Interviewer: How does a small protein hold on to a surface where exposed hydrophobic side chains lie beside a cluster of charged ones, mostly glutamates? That is the problem at this site on 8-oxo-dGTP diphosphatase from Halieaceae.

The target sequence is: MPNTEPKVSLKVAVGVVVRGTQVCLSRRRAEQHLAGLWEFPGGKIESGETSQEALHRELFEELGILVNASEPLQTVGHDYASRRVELQCWFVTDFSGEPVGKEGQEVTWVAIDECGEYPMPPPNRVILDSLRRRLASGQVK

The starting minibinder, 63 residues long, is: SLEEAIEKFFEAYPGLPEKRKKQFMYLLRIAARLYNNAKPGERKEYLREKFLRFERLFAEWIR

Computed backbone of the complex, before any changes:
Amino acid sequence: MPNTEPKVSLKVAVGVVVRGTQVCLSRRRAEQHLAGLWEFPGGKIESGETSQEALHRELFEELGILVNASEPLQTVGHDYASRRVELQCWFVTDFSGEPVGKEGQEVTWVAIDECGEYPMPPPNRVILDSLRRRLASGQVK
Amino acid sequence: SLEEAIEKFFEAYPGLPEKRKKQFMYLLRIAARLYNNAKPGERKEYLREKFLRFERLFAEWIR
């Protein structure tokens, strides 16, 4: 039998922070794996917190924003060589403060229909597709 | 206690709206819970430092 529970399933809360027709992206730092790629902000869901709690905590830690409301968007799984990552994505349009890279990372607003021009890790492209689909179908009043 | 220390912190900002206090308390309680649940060791010290950073971050946010 191959591995039956090597598993190390890393769960990550991801914030798709939208303002108007723009979404907030942060750039991976030079010291990180996949340095220079853009991604949606977020971080590991720690033992003892819910996905939404991790989202609010991480967005405050990384961007300095206070999330007023968040809604589930999608869960995206991705298999890396040594582990499986589960991205639990949240749609965030109601927040206080201005996103700023509190950890030294670059942070910018990008028009949603221009995000395809930004280099991103594959799971983040799936998130982008999900966002576009939600906006297209959720534009019903 | 943690609750008492937090209440003393907010006494320095009497004009802070109640909604804002609740938001900061929500975040602080998450950070404290993570710290309290961690076993003694390097991770617990790391979480302590993150909790202290939270206090600095929202002090910056208020000003």

Designer: Nothing here is measured in a lab; every structure and every verdict on a mutation is a computed prediction. The binder's second and third helices cover the target's hydrophobic F60 and L66 and offer basic side chains to target E46, E53 and E61. Each candidate mutates the parent, meaning the best binder so far, and is compared with it.

Interviewer: Binder L47, on helix 3, has no steady target contact. What's the predicted binding outcome of L47H?

Designer: An improvement, so this becomes the parent. H47 rests against target E46, and binder K50 is no longer close to the like-charged target R57. A polar ring plausibly suits this acidic edge better than leucine.

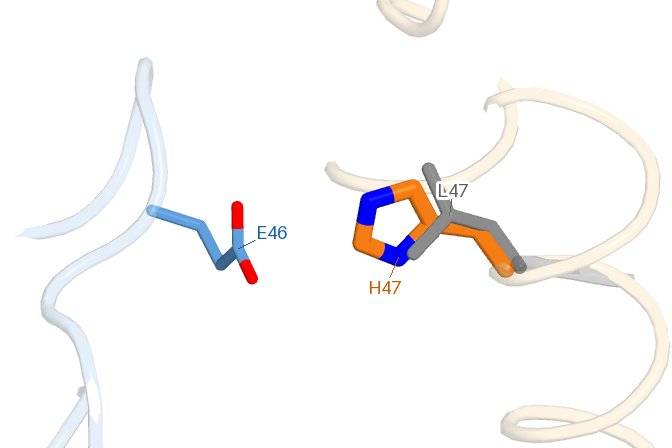
L47H is shown beside target E46, with the old side chain gray, the new one orange and the target blue. Only one of the repeated predictions is pictured each time, with dashes for its possible hydrogen bonds; the text counts only contacts that most of the models share.

Interviewer: Binder L27, on helix 2, touches target H56 and F60, while L57, on helix 3, touches target F60 and K102. L27F with L57Y: gain, loss, or wash?

Designer: A large predicted loss, so the parent stays. Both rings keep those partners, and F27 adds target R57, but binder Q23, Y26 and L34 lose contacts. The added bulk may disturb how helix 2 sits.

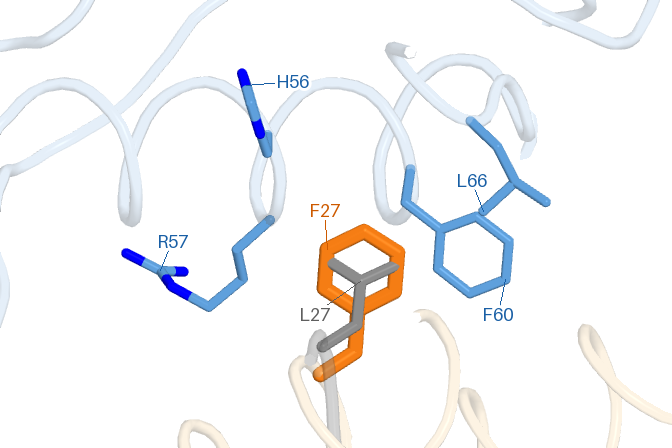
L27F is shown with target H56, R57, F60 and L66.

Interviewer: On helix 2, L34 meets target E46, E49 and R57. On helix 3, W61 covers target F60, L66, S96 and G97 and hydrogen-bonds to the G64 backbone. Would L34E with W61Y strengthen the grip?

Designer: No, the predicted grip is far weaker, and the binder sits differently. E34 lies near target E61, and Y61 touches target N68 instead of the old patch. Repulsion between glutamates may contribute, though neither mutation is isolated.

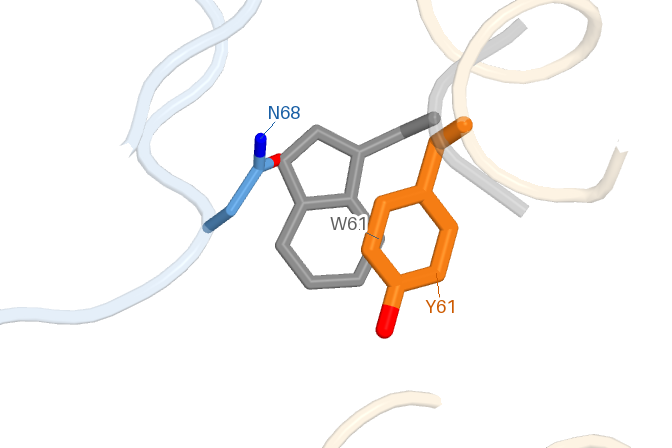
W61Y is shown with target N68, the old binder overlaid on the new pose.

Interviewer: I30, on helix 2, leans against target E53. Is I30K predicted to strengthen or weaken binding?

Designer: To weaken it greatly. The binder can no longer be placed reliably, so there are no new contacts to interpret. A nearby glutamate is apparently not enough to make lysine welcome.

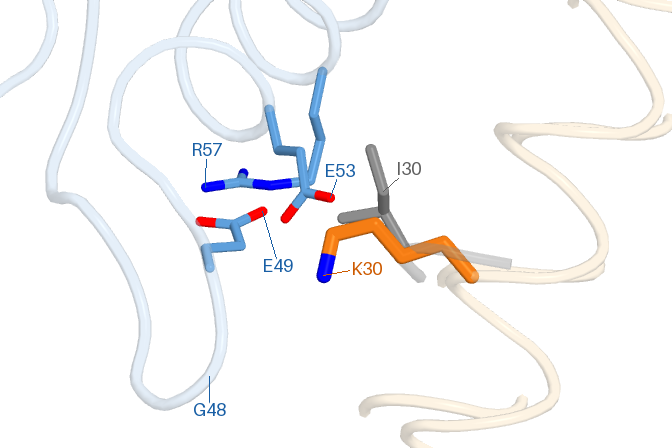
I30K is shown with target G48, E49, E53 and R57.

Interviewer: Y26, on helix 2, lies against target E53 and H56, and R43, on helix 3, forms a salt bridge with target E46. What's the outcome of Y26N with R43E?

Designer: A reduction in predicted binding. Neither new residue holds a steady contact, although binder Q23 and I30 gain some. Losing the ring's surface, reversing the charge, or both could explain it.

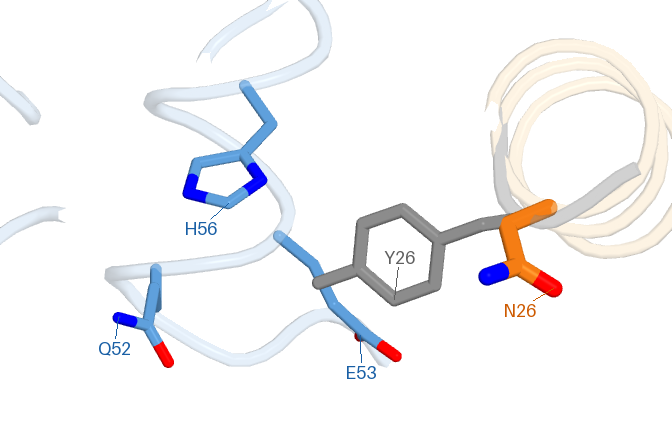
Y26N is shown with target Q52, E53 and H56.

Interviewer: F54, on helix 3, touches target R57, F60 and E61, and W61 still covers the patch around target L66. Quick check on F54L with W61F: gain, loss, or wash?

Designer: A predicted gain, and both join the parent. L54 touches only target F60. F61 keeps tryptophan's packing partners without the hydrogen bond to target G64, so that bond looks dispensable. Smaller hydrophobic groups may fit more easily, but the credit can't be divided.

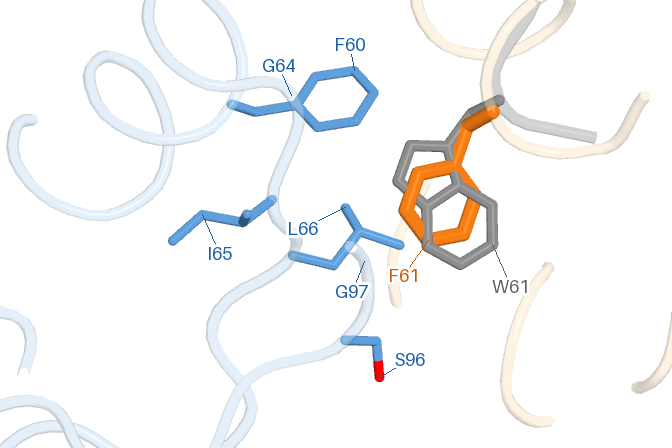
W61F is shown with target F60, G64, I65, L66, S96 and G97.

Interviewer: I30 touches target E53, while its helix 2 neighbour R33 forms a salt bridge with that glutamate and hydrogen-bonds to the target's G48 backbone. Would I30R with R33Q tighten the hold?

Designer: No, predicted binding falls sharply. R30 takes over both of R33's interactions, Q33 has no steady partner, and binder Y26 and L34 lose contacts. Making the same bonds from another helical turn may compromise the surrounding fit.

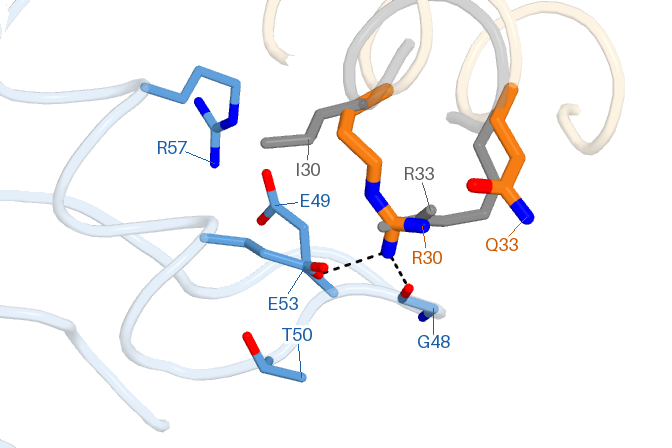
I30R and R33Q are shown with target G48, E49, T50, E53 and R57.

Interviewer: With I30 against target E53 and L54 against target F60, is I30R plus L54V predicted to strengthen or weaken binding?

Designer: To weaken it greatly. R30 reaches target E46 and pairs with E49, but also approaches the target's positive R57. V54 only grazes target F60 and E61. Together with I30K, this suggests that long, positive side chains suit position 30 poorly.

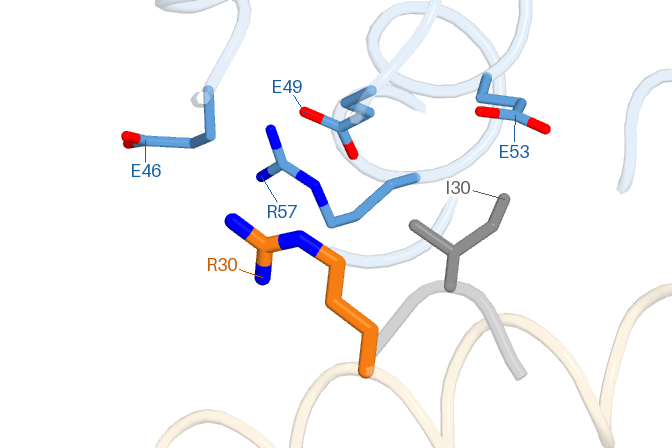
I30R is shown with target E46, E49, E53 and R57.

Interviewer: R53, on helix 3, hydrogen-bonds to the backbones of target E61 and K102 and forms a salt bridge with E103. What comes of R53H together with I30P, at the contact with target E53?

Designer: No meaningful predicted shift, so the parent stays. P30 still touches target E53, while H53 has no steady partner. The arginine's bonds seem to add little overall, and proline's compactness may offset its usual cost in a helix.

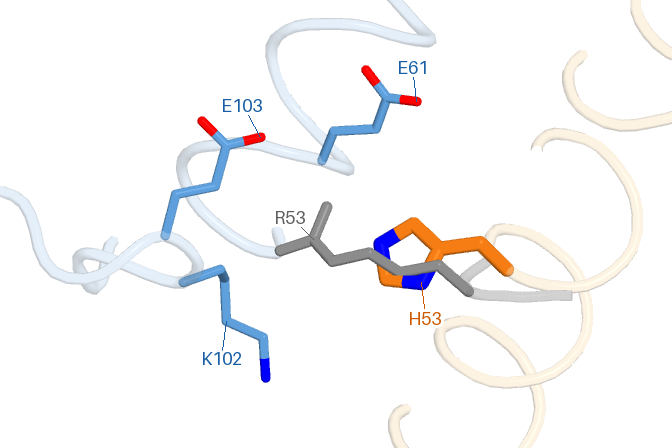
R53H is shown with target E61, K102 and E103.

Interviewer: Q23, on helix 2, touches target L66 and hydrogen-bonds to N68. Pair Q23R with R53V, replacing that same arginine beside target E103: gain, loss, or wash?

Designer: A predicted wash, and neither is kept. R23 hydrogen-bonds to target H56 and the V67 backbone, while V53 makes no lasting contact. Position 23 may simply trade one polar arrangement for another.

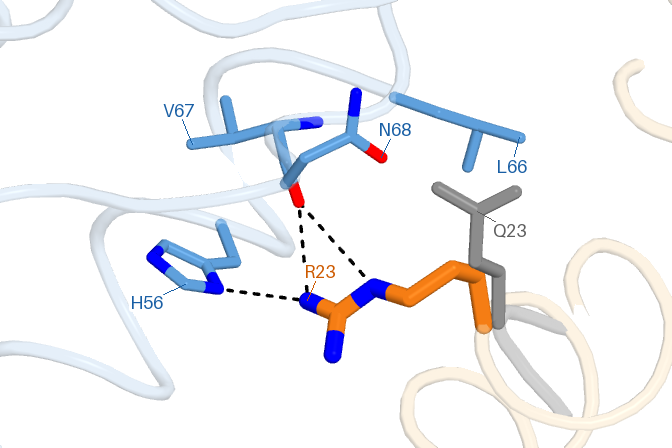
Q23R is shown with target H56, L66, V67 and N68.

Interviewer: Neither A5, on helix 1, nor A59, on helix 3, steadily touches the target. Would A5E with A59E strengthen the grip?

Designer: Yes, predicted binding strengthens, and this is the new parent. Neither glutamate engages the target, and binder L34 loses touch with target R57. The contacts don't explain the gain.

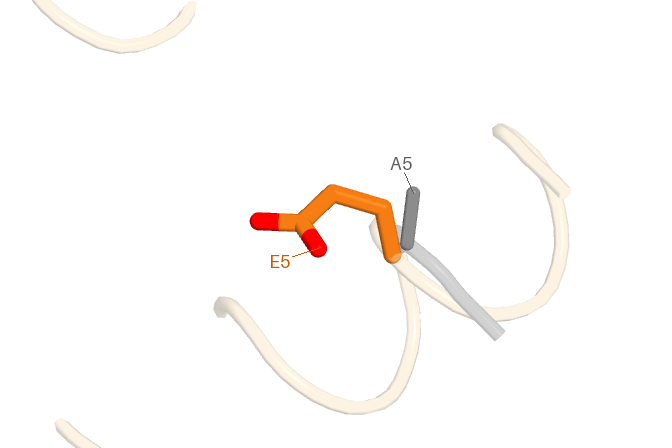
A5E is shown with no target residue near enough to draw.

Interviewer: F24, on helix 2, touches target F60, and L57 meets target F60, E61 and K102. Is F24A with L57M predicted to strengthen or weaken binding?

Designer: Neither; it stays about the same, and the parent stands. A24 loses the contact, while M57 keeps leucine's partners. Binder F58 now reaches target F60 and L66, perhaps making up for the missing ring.

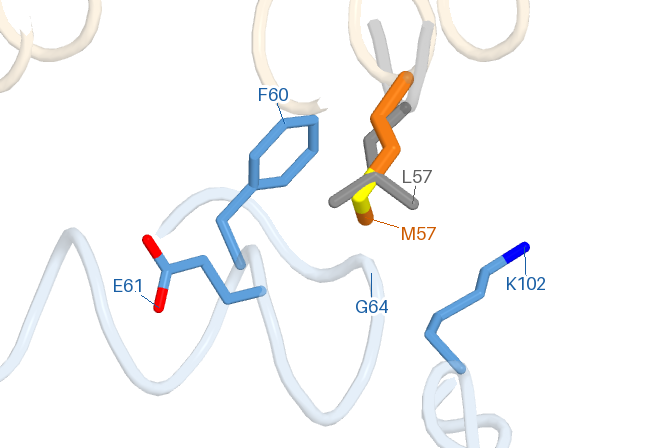
L57M is shown with target F60, E61, G64 and K102.

Interviewer: L34 now rests on target E46 and E49, and L57 on target F60, E61 and K102. What's the outcome of L34F with L57N?

Designer: A large predicted reduction. F34 keeps its partners, but N57 retains only target F60, and binder H47 and R53 lose interactions. Short, polar asparagine may cover this patch poorly, though the bulkier F34 could also matter.

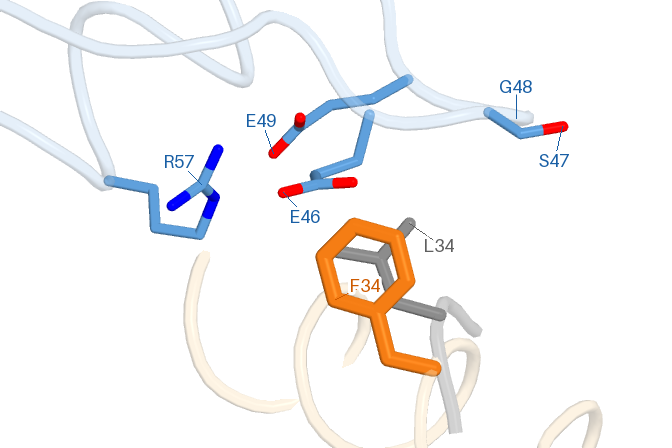
L34F is shown with target E46, S47, G48, E49 and R57.

Interviewer: R20, on helix 2, touches target L66 and hydrogen-bonds to S96. Combine R20A with L34R, at the contact with target E46 and E49: gain, loss, or wash?

Designer: A predicted loss. A20 only brushes target L66. R34 forms salt bridges with both glutamates and bonds to the target's S47 backbone, but sits near target R57. Binder R43 and H47 lose target E46, so the new arginine may be displacing existing partners.

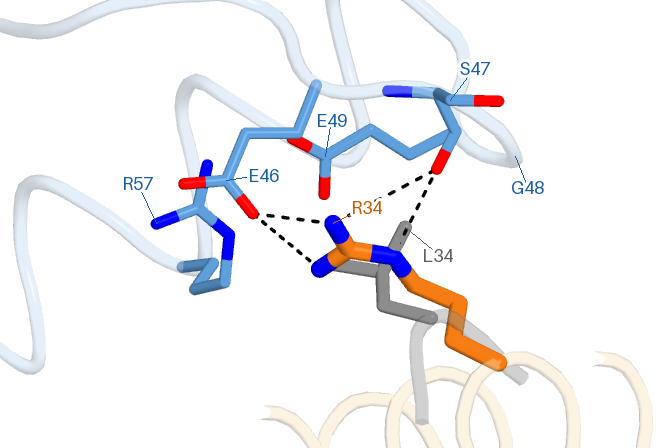
L34R is shown with target E46, S47, G48, E49 and R57.

Interviewer: Q23 still meets target L66 and N68. Would Q23Y strengthen the hold?

Designer: No, predicted binding stays roughly where it is, so glutamine remains. Y23 lies along target L66 and V67 and bonds to the V67 backbone, while binder Y26 gains a hydrogen bond to target H56. Again, this looks like an even exchange.

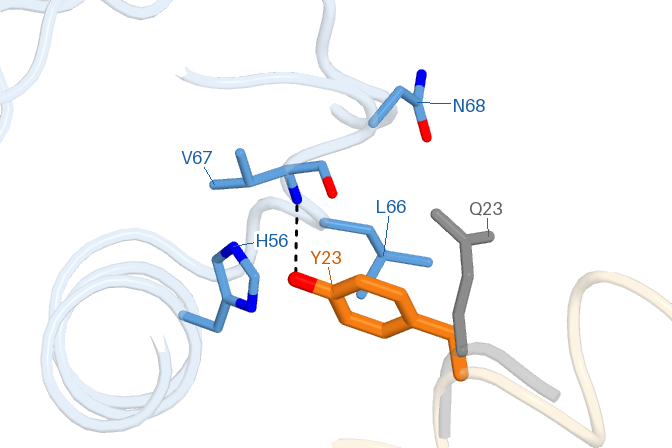
Q23Y is shown with target H56, L66, V67 and N68.

Interviewer: L54 sits against target F60. Is L54A expected to strengthen or weaken binding?

Designer: Neither, and the parent is unchanged. A54 hardly reaches target F60, so bulk here seems unnecessary. That points toward I30R as the likelier problem in the earlier candidate with L54V.

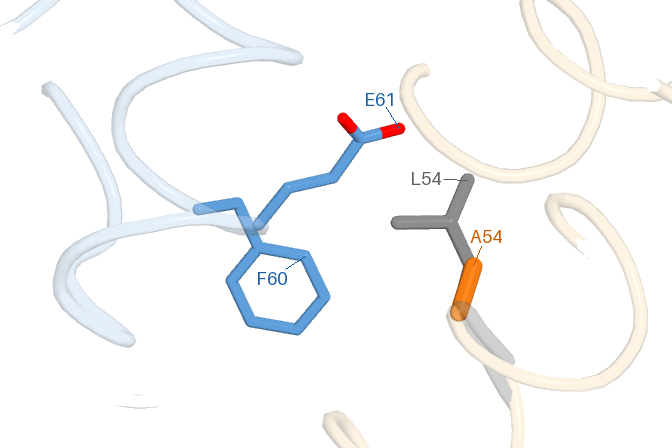
L54A is shown with target F60 and E61.

Interviewer: Binder F61 spans target F60, L66, S96 and G97. What's the outcome of F61V?

Designer: A reduction in predicted binding. V61 touches only target F60, and binder Y26 loses target E53. Valine is probably too short to cover the patch that the ring spans.

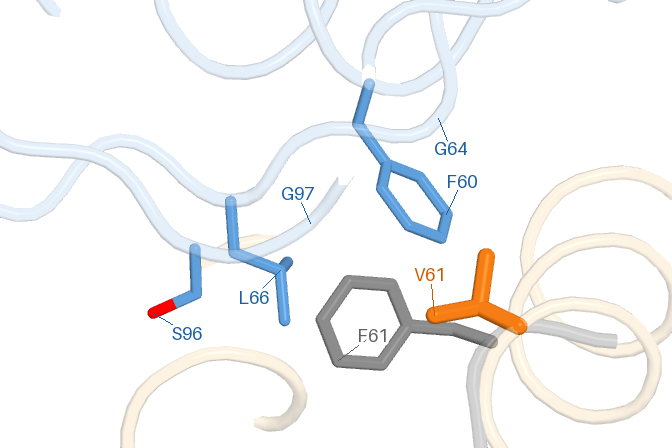
F61V is shown with target F60, G64, L66, S96 and G97.

Interviewer: I30 touches target E53, and R43 pairs with target E46. I30M with R43A: gain, loss, or wash?

Designer: A predicted loss. M30 spreads across target E49, E53 and R57. A43 loses the salt bridge, although binder Y46 gains a hydrogen bond to target E46. Both candidates lacking R43 fare worse, hinting that its charge helps, but each carries another mutation.

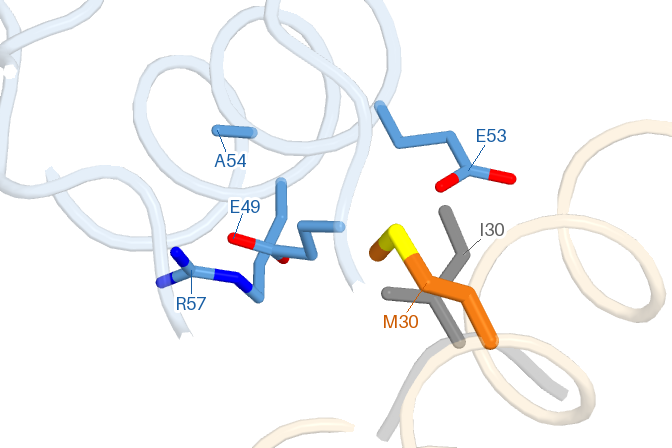
I30M is shown with target E49, E53, A54 and R57.

Interviewer: R20 contacts target L66 and S96. Would R20L strengthen the grip?

Designer: No, predicted binding is about the same, so arginine stays. L20 just skims target L66 and lacks the bond to S96, suggesting that those contacts contribute little.

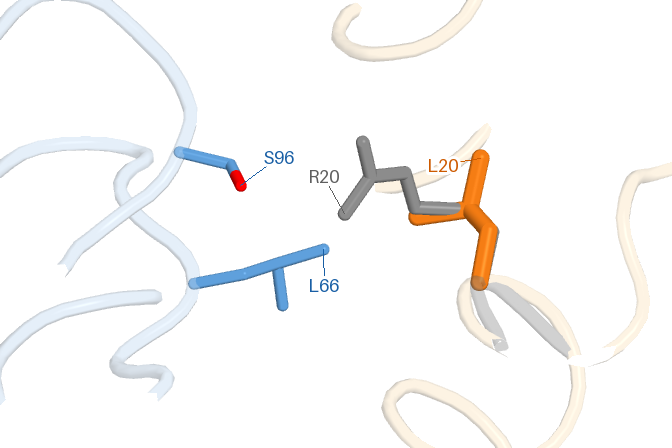
R20L is shown with target L66 and S96.

Interviewer: Which design comes out best overall?

Designer: The one carrying A5E, L47H, F54L, A59E and W61F. It is predicted to bind far better than the start, with a confidently modelled interface.

Its sequence is: SLEEEIEKFFEAYPGLPEKRKKQFMYLLRIAARLYNNAKPGERKEYHREKFLRLERLFEEFIR

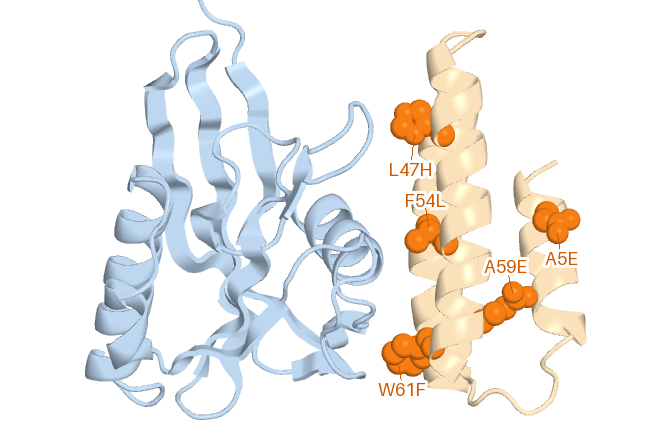
The final complex is shown with the target pale blue, the binder pale orange and side chains that differ from the start as orange spheres.

Interviewer: So what does this target want from a binder?

Designer: The predictions favor well-fitted hydrophobic cover over target F60 and L66. That means a ring with phenylalanine's reach at binder position 61, where valine falls short, along with leucine at 27 and leucine or methionine at 57. The evidence for those last two positions comes from paired mutations.

On the acidic side, they favor a compact, uncharged residue at binder position 30 and histidine at 47. They also support keeping binder Y26, R33, L34 and R43, though none is changed alone. Binder positions 20, 23, 24, 53 and 54 are more forgiving, and the glutamates at 5 and 59 help as a pair without an evident contact.

Avoid lysine or arginine at binder position 30, and be wary of charge at 34 or of enlarging 27 and 57 together. The target's R57 sits among its glutamates, and candidates that gain salt bridges there can still lose neighbouring contacts and predicted binding strength.